Target, D,D-heptose 1,7-bisphosphate phosphatase from Alteromonadales: MPSLKPAVFLDRDGVINRDTGYTHKLDELEILAGVAAGCRQLIAAGFELIIVTNQSGIARGLYNEHDYQQFSTELLRQLNLQKVHFLAVYFCPHHKEGEIASYRQECYCRKPQPGMLLRAASEHPIDLTQSYIIGDRPSDLEAGENAGLKANVLIETGKTITAEGQAKADYVAANFVAATEWILTDFNSR

Starting minibinder: QIIFNLDDEEFKEFAKYFVTLFRSFQRRIEELKKSGEKLSEKEKRKLRRRFKSIKRYYDQLYNQGIKPFTKEYKKLKKLLEKLLKR

Computed backbone of the complex, before any changes:
């Protein structure tokens, strides 16, 4: 039986890259400061990194899966050049109010539902109880809570922080490096 | 609450998600039982929310005619209730 490893689940937009609103164009791709360095620290500490992203722009007809995949491939390529490797990438293309019929649905994968996190743990040897999420929205933190993560970190580099987000967060981080440092401290404490 | 309509393959995946969530929660509850430590109000709130999520999945399986882990589910609920009073 493979031993379970801790993971850090990462929202994409506003956490890894700049959120430009339904971000999908290659000329919009901007990796945020400190992300590569923070990811390397987490990897060196033994964490797996997993992206879990809501992409309702697909359901809304603003871009398609091909556009998403082109952006995702280039993002991963740039991070790989900086020695950052992700165990997996999960996305949810659905929305109940979507314009595109094949994506218009209530689903289990769209955050705050925990489906992408639970799928990661069903497909990989991940210990959810030793794992974290970094997100910029209350729904990211709620997905982590619904999946039973050790702690949920709210980051200030994306959406404006709300009272709901602060109440759901175990830590509010100014940037990615601060989030990773808090996670490493929390993980090693008893 | 909108109930998911699942075909056989989607149902199998959903059941795997339930098992994953249920087993991780069981492990956490057993750890807390063994430790004997008093829980903060924040920790209690987190446990309640996790169980609420488990209950939603359990109820969906139940509505599809499947009652996996019924005895274990009831036992886990009782253990949680005891921990929340501590």
């Amino acid at each position: 039986m493979p031993s379970l490893k801790p993971a850090v689940f990462l929202d994409r937009d506003g956490v890894i890259n700049r959120d430009t609103g339904y971000t999908h164009k290659l000329d919009e791709l901007e990796i945020l400061a400190g992300v590569a360095a923070g990811c390397r620290q987490l990897i060196a500490a033994g964490f797996e990194l997993i992206i879990v992203t809501n992409q309702s722009g697909i359901a809304r007809g603003l871009y398609n899966e091909h556009d998403y995949q082109q952006f995702s491939t280039e993002l991963l390529r740039q991070l790989n050049l900086q020695k950052v490797h992700f165990l997996a990438v999960y996305f949810c293309p659905h929305h109940k109010e979507g314009e595109i019929a094949s994506y218009r649905q209530e689903c289990y994968c769209r955050k705050p539902q925990p489906g992408m996190l639970l799928r990661a743990a069903s497909e990989h040897p991940i210990d959810l109880t030793q794992s974290y999420i970094i997100g910029d929205r209350p729904s990211d933190l709620e997905a982590g809570e619904n999946a039973g993560l050790k702690a949920n970190v709210l980051i200030e580099t994306g959406k404006t922080i709300t009272a709901e987000g602060q109440a759901k967060a175990d830590y509010v981080a100014a940037n990615f490096v601060a989030a990773t440092e808090w996670i490493l401290t929390d993980f090693n404490s008893r | 609450q909108i109930i998911f309509n699942l075909d056989d393959e989607e149902f199998k995946e959903f059941a795997k998600y339930f098992v994953t969530l249920f087993r991780s929660f069981q492990r956490r509850i057993e750890e807390l039982k063994k430790s004997g430590e008093k829980l903060s109000e924040k920790e209690k709130r987190k446990l309640r929310r996790r169980f609420k999520s488990i209950k939603r999945y359990y109820d969906q399986l139940y509505n599809q005619g499947i009652k996996p882990f019924t005895k274990e589910y009831k036992k886990l609920k009782k253990l949680l209730e005891k921990l929340l009073k501590r």

The site spanned the target's loop around Tyr108, the helix bearing Leu118 and Arg119, and the surface around Glu142, Glu145 and Asp170. Below, residues numbered above 100 belong to the target and the rest to the binder. Nothing was measured in the lab: all structures and outcomes came from computational prediction.

The first variant combined F4M in the binder's opening loop with F14Q and L21M in helix 1. The starting design had no reliable pose, so the old residues had no known partners. The result was a predicted loss. The variant was equally unsettled, leaving no contacts to explain it.

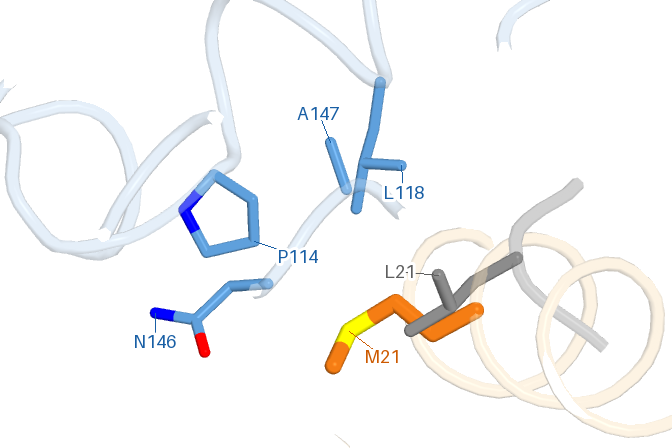
L21M near target Pro114, Leu118, Asn146 and Ala147, with the old side chain gray, the new one orange and target residues blue. Throughout, dashed lines are the polar contacts of just the one model drawn; the text counts only contacts that most of the models share.

L21Y in helix 1 came with K42R and R49Q in helix 2, again at positions without assignable contacts. The prediction was essentially unchanged. No dependable pose emerged, and the start was kept.

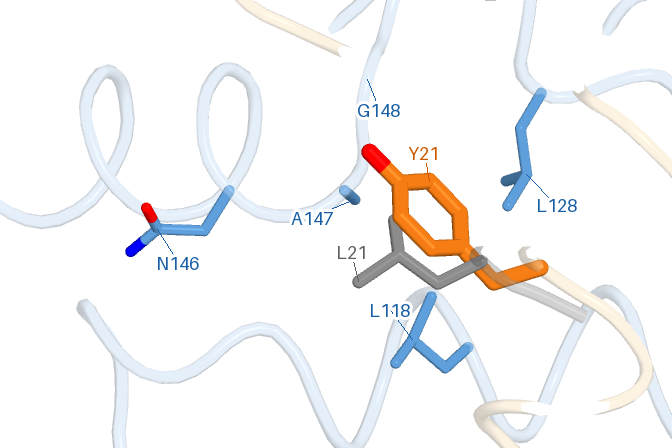
L21Y near target Leu118, Leu128 and Ala147.

I2W, L21M and R50E altered the loop and both helices of the same unplaced design. A predicted loss followed. With the placement still uncertain, no structural reason could be given.

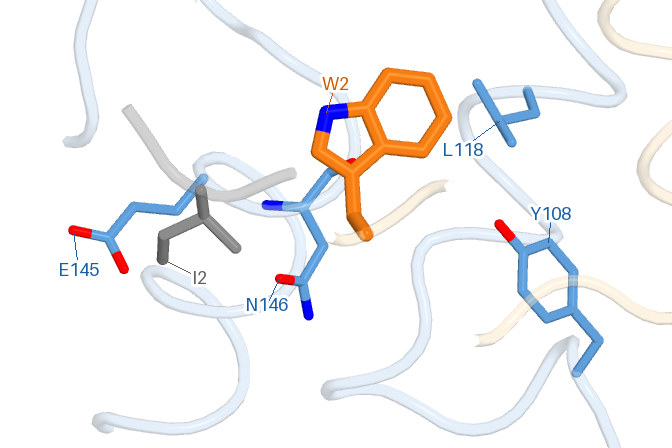
I2W near target Tyr108 and Leu118, with the old binder laid onto the new pose.

F4L, F14L and Y17S replaced aromatic residues in the loop and helix 1, none with established partners. This brought a large predicted gain and became the best design so far. Leu4 lay against Glu106, Cys107 and Tyr108, Leu14 against Tyr108, and Ser17 against Leu118. Shedding bulk somewhere in this group may have let the binder settle, though no substitution could be credited alone.

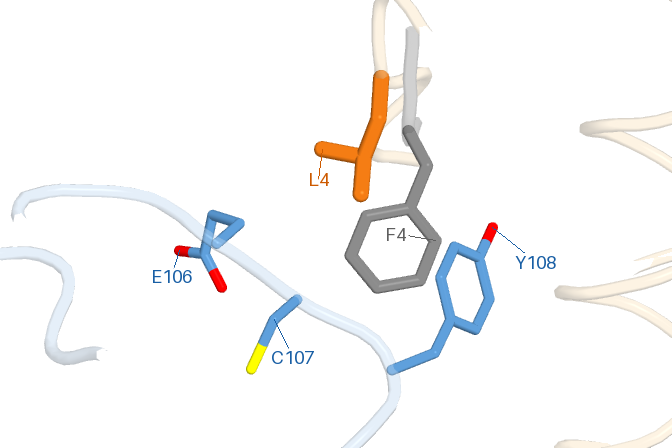
F4L beside target Glu106, Cys107 and Tyr108.

On that design, T20S changed a threonine that grazed Leu118 and Leu128. R49Y replaced an arginine that formed salt bridges with Glu142 and Glu145 and touched Asn146, despite the like-charged Lys168 nearby. The predicted loss was large, and the pose became uncertain. Removing a positive charge from between the glutamates was the likelier cause.

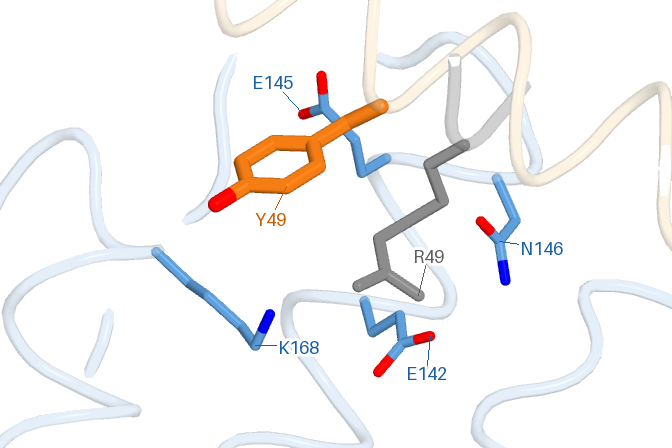
R49Y near target Glu142, Glu145, Asn146 and Lys168.

Next came L4W, K46Y and R50K. Leu4 had rested on the Tyr108 loop, Lys46 had touched Glu145 and paired with Asp170, and Arg50 had contacted Asn146 and Gly148. The variant showed a large predicted loss. It had no reliable placement, perhaps because tyrosine could not replace the salt bridge or tryptophan fitted the loop poorly.

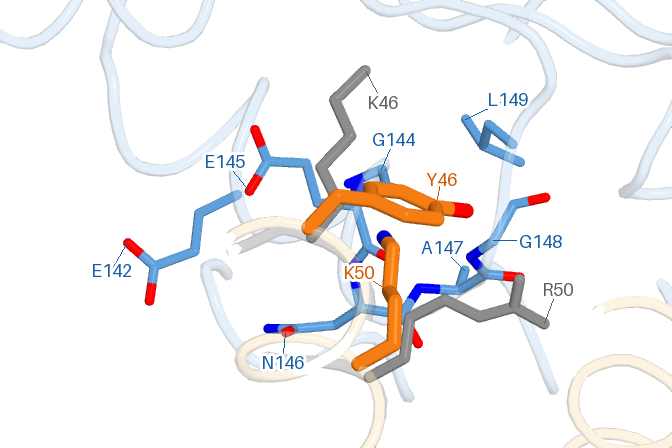
R50K and K46Y near target Glu145, Asn146 and Gly148, with the variant laid onto the earlier pose.

I2N, E13D and L14Y changed residues that respectively touched Glu106, formed a salt bridge with Arg119 and leaned on Tyr108. Together they gave a large predicted loss. Asn2 and Tyr14 kept their partners, but Asp13 held none, and binder Arg56 and Gln60 left Tyr108. Aspartate, one methylene shorter than glutamate, probably could not reach Arg119.

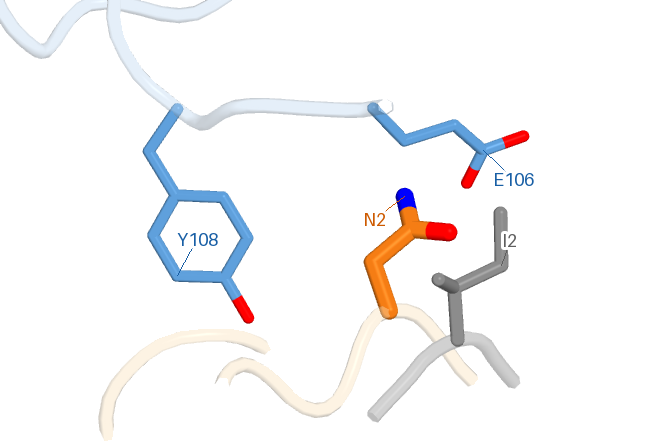
I2N near target Glu106 and Tyr108.

S17A, K42E and R49K were tried together. Ser17 had touched Leu118, Lys42 had paired with Asp170 and hydrogen-bonded to the Ala169 backbone, and Arg49 had bridged the glutamates. Another large predicted loss resulted, with no trustworthy pose. The charge reversal at 42 was the main suspect, since glutamate should repel Asp170.

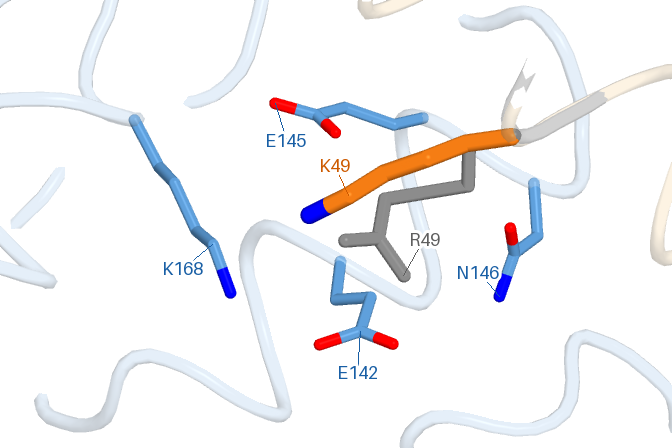
R49K near target Glu142 and Glu145, with the variant laid onto the earlier pose.

L4H, K42D and R45K altered the leucine on the Tyr108 loop, the lysine at Asp170 and an arginine paired with Glu145. The prediction was a large loss. The binder again lacked a settled position, consistent with an acid at 42 being unwelcome, although the other substitutions could have contributed.

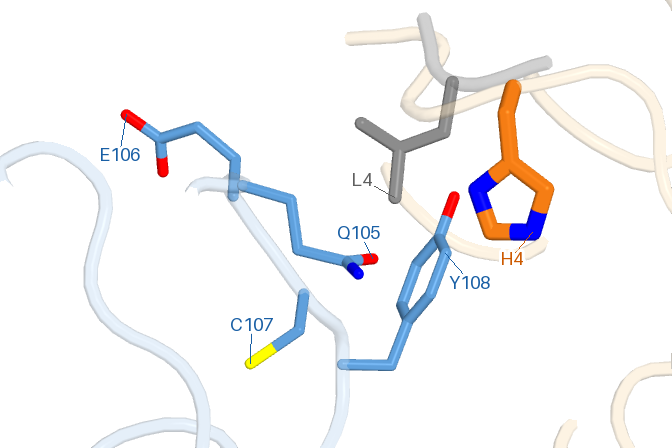
L4H near target Glu106, Cys107 and Tyr108.

T20V and S53T modified the threonine skimming Leu118 and Leu128 and a helix 2 serine touching Asn146. A predicted gain made this the best design so far. Val20 sat against Ala121 and Ser122, while Thr53 reached Pro114 and hydrogen-bonded to Asn146. Each substitution added a methyl group, plausibly improving nonpolar packing enough to outweigh binder Leu21 leaving Ala147 and Arg56 loosening against Gln113.

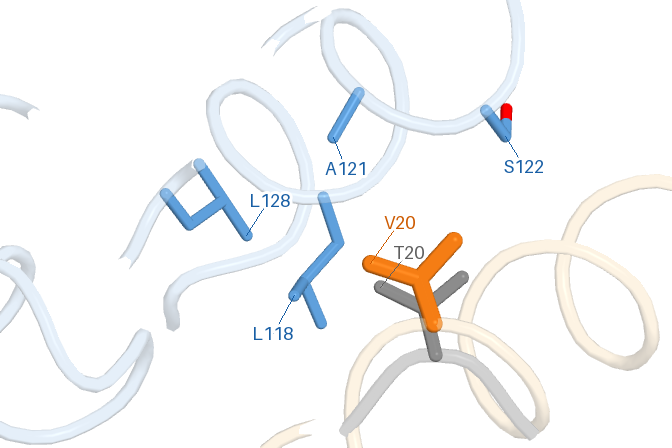
T20V among target Leu118, Ala121, Ser122 and Leu128.

With both carried forward, L4Y, K46W and R56N replaced the loop leucine, a lysine paired with Asp170, and an arginine that touched Tyr108 and hydrogen-bonded to Gln113 and the Cys107 backbone. The outcome was a large predicted loss. The pose shifted: Tyr4 moved to Gln113, Trp46 only brushed Lys150, and Asn56 made no lasting contact. Losing long, basic side chains probably removed anchors along helix 2.

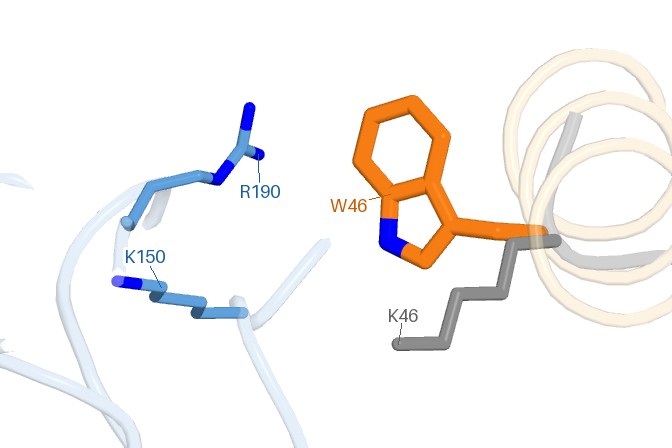
K46W near target Lys150 and Arg190, with the old binder laid onto the new pose.

E31Q, R49K and R50H changed a helix 1 residue without steady contacts, the arginine bridging the glutamates, and the arginine against Asn146 and Gly148. The prediction hardly moved, and the variant was not adopted. Gln31 stayed free, Lys49 kept the salt bridges, and His50 retained only Gly148. Charge at 49 apparently mattered more than which basic residue supplied it.

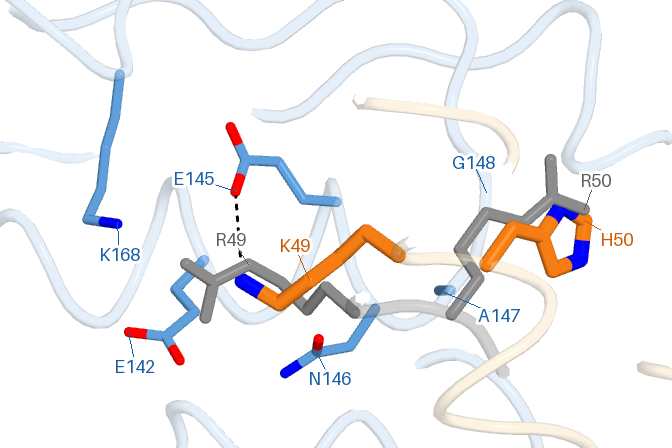
R49K and R50H near target Glu142, Glu145, Asn146 and Gly148.

Q1M, L4K and S24T altered the free terminal glutamine, the leucine on the Tyr108 loop, and a helix 1 serine grazing Thr129. There was no clear predicted change, so these were set aside. Lys4 disengaged, but Met1 reached Glu106 and binder Ile3 took over Leu4's contacts. The loop seemed able to compensate with a neighbouring aliphatic residue.

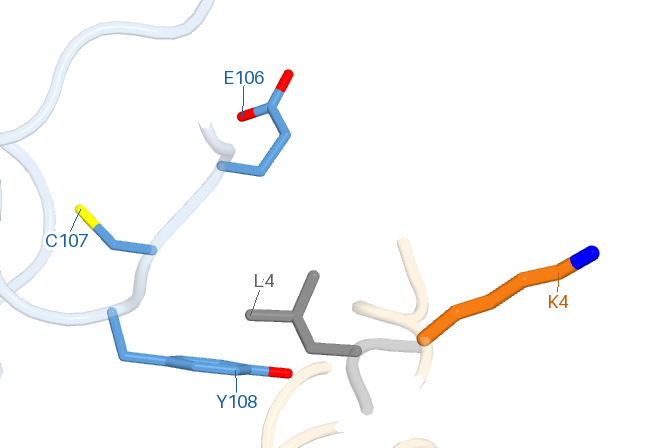
L4K near target Glu106, Cys107 and Tyr108.

L14F, S17L and R50H changed the residues facing Tyr108, Leu118, and Asn146 with Gly148, respectively. They produced a predicted gain and a new best design so far. Phe14 stayed on Tyr108, His50 touched Gly148, and Leu17 spanned Tyr108, Leu118 and Arg119. Binder Leu6 and Glu13 also closed on Tyr108. A fuller hydrophobic cluster was the likely reason, though no substitution was isolated. Phenylalanine's return suggested it had not been the original obstacle.

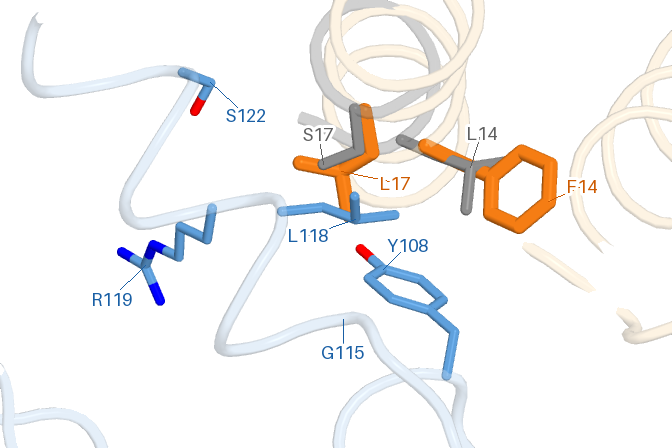
S17L and L14F near target Tyr108, Leu118 and Arg119.

On this background, Q1M, S24T and R49K replaced the uncontacted glutamine, the serine skimming Leu128 and Thr129, and the arginine bonded to Glu142, Glu145 and Asn146. The prediction stayed level, and none was kept. Met1 remained free and Thr24 made only glancing contacts. Lys49 kept a salt bridge only with Glu142, perhaps offset by binder Arg27 pairing with Asp127.

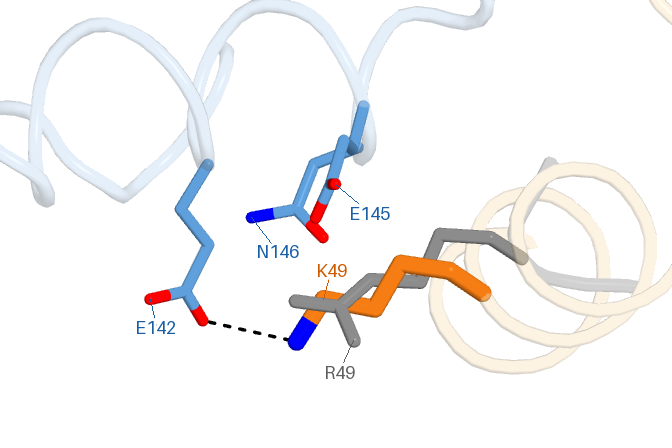
R49K near target Glu142, Glu145 and Asn146.

The best design overall carried F4L, Y17L, T20V, R50H and S53T, with a confidently modelled interface and a large predicted gain over the start: QIILNLDDEEFKEFAKLFVVLFRSFQRRIEELKKSGEKLSEKEKRKLRRHFKTIKRYYDQLYNQGIKPFTKEYKKLKKLLEKLLKR

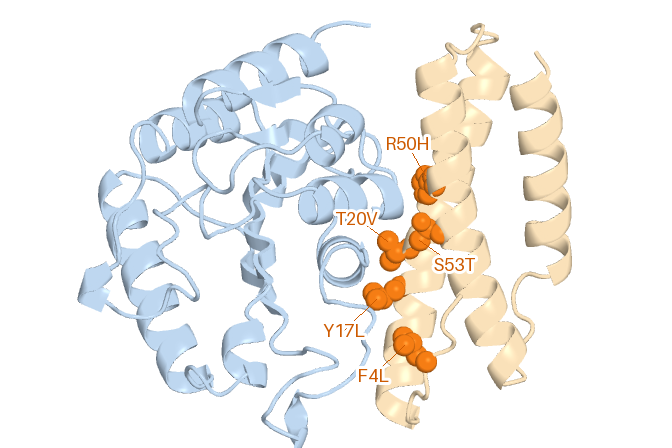
The final complex, with the target pale blue, the binder pale orange and side chains differing from the start as orange spheres.

The predictions favored a hydrophobic face beside a basic one. Leu4, Leu6, Phe14 and Leu17 gathered around target Tyr108, while Leu17, Leu21 and Tyr57 covered Leu118, and compact Val20 suited Ala121 and Ser122. Position 13 appeared to need glutamate's reach to Arg119. On helix 2, the models favored positive charges at 42 and 46 for Asp170, and at 45 and 49 for the Glu142 and Glu145 patch, with lysine tolerated at 49. Thr53 and Arg56 supplied hydrogen bonds to Asn146 and Gln113.

The changes to avoid, all inferred from combined substitutions, were acids at 42, aromatics in place of the charges at 46 or 49, shorter side chains at 13 or 56, and rings at 4.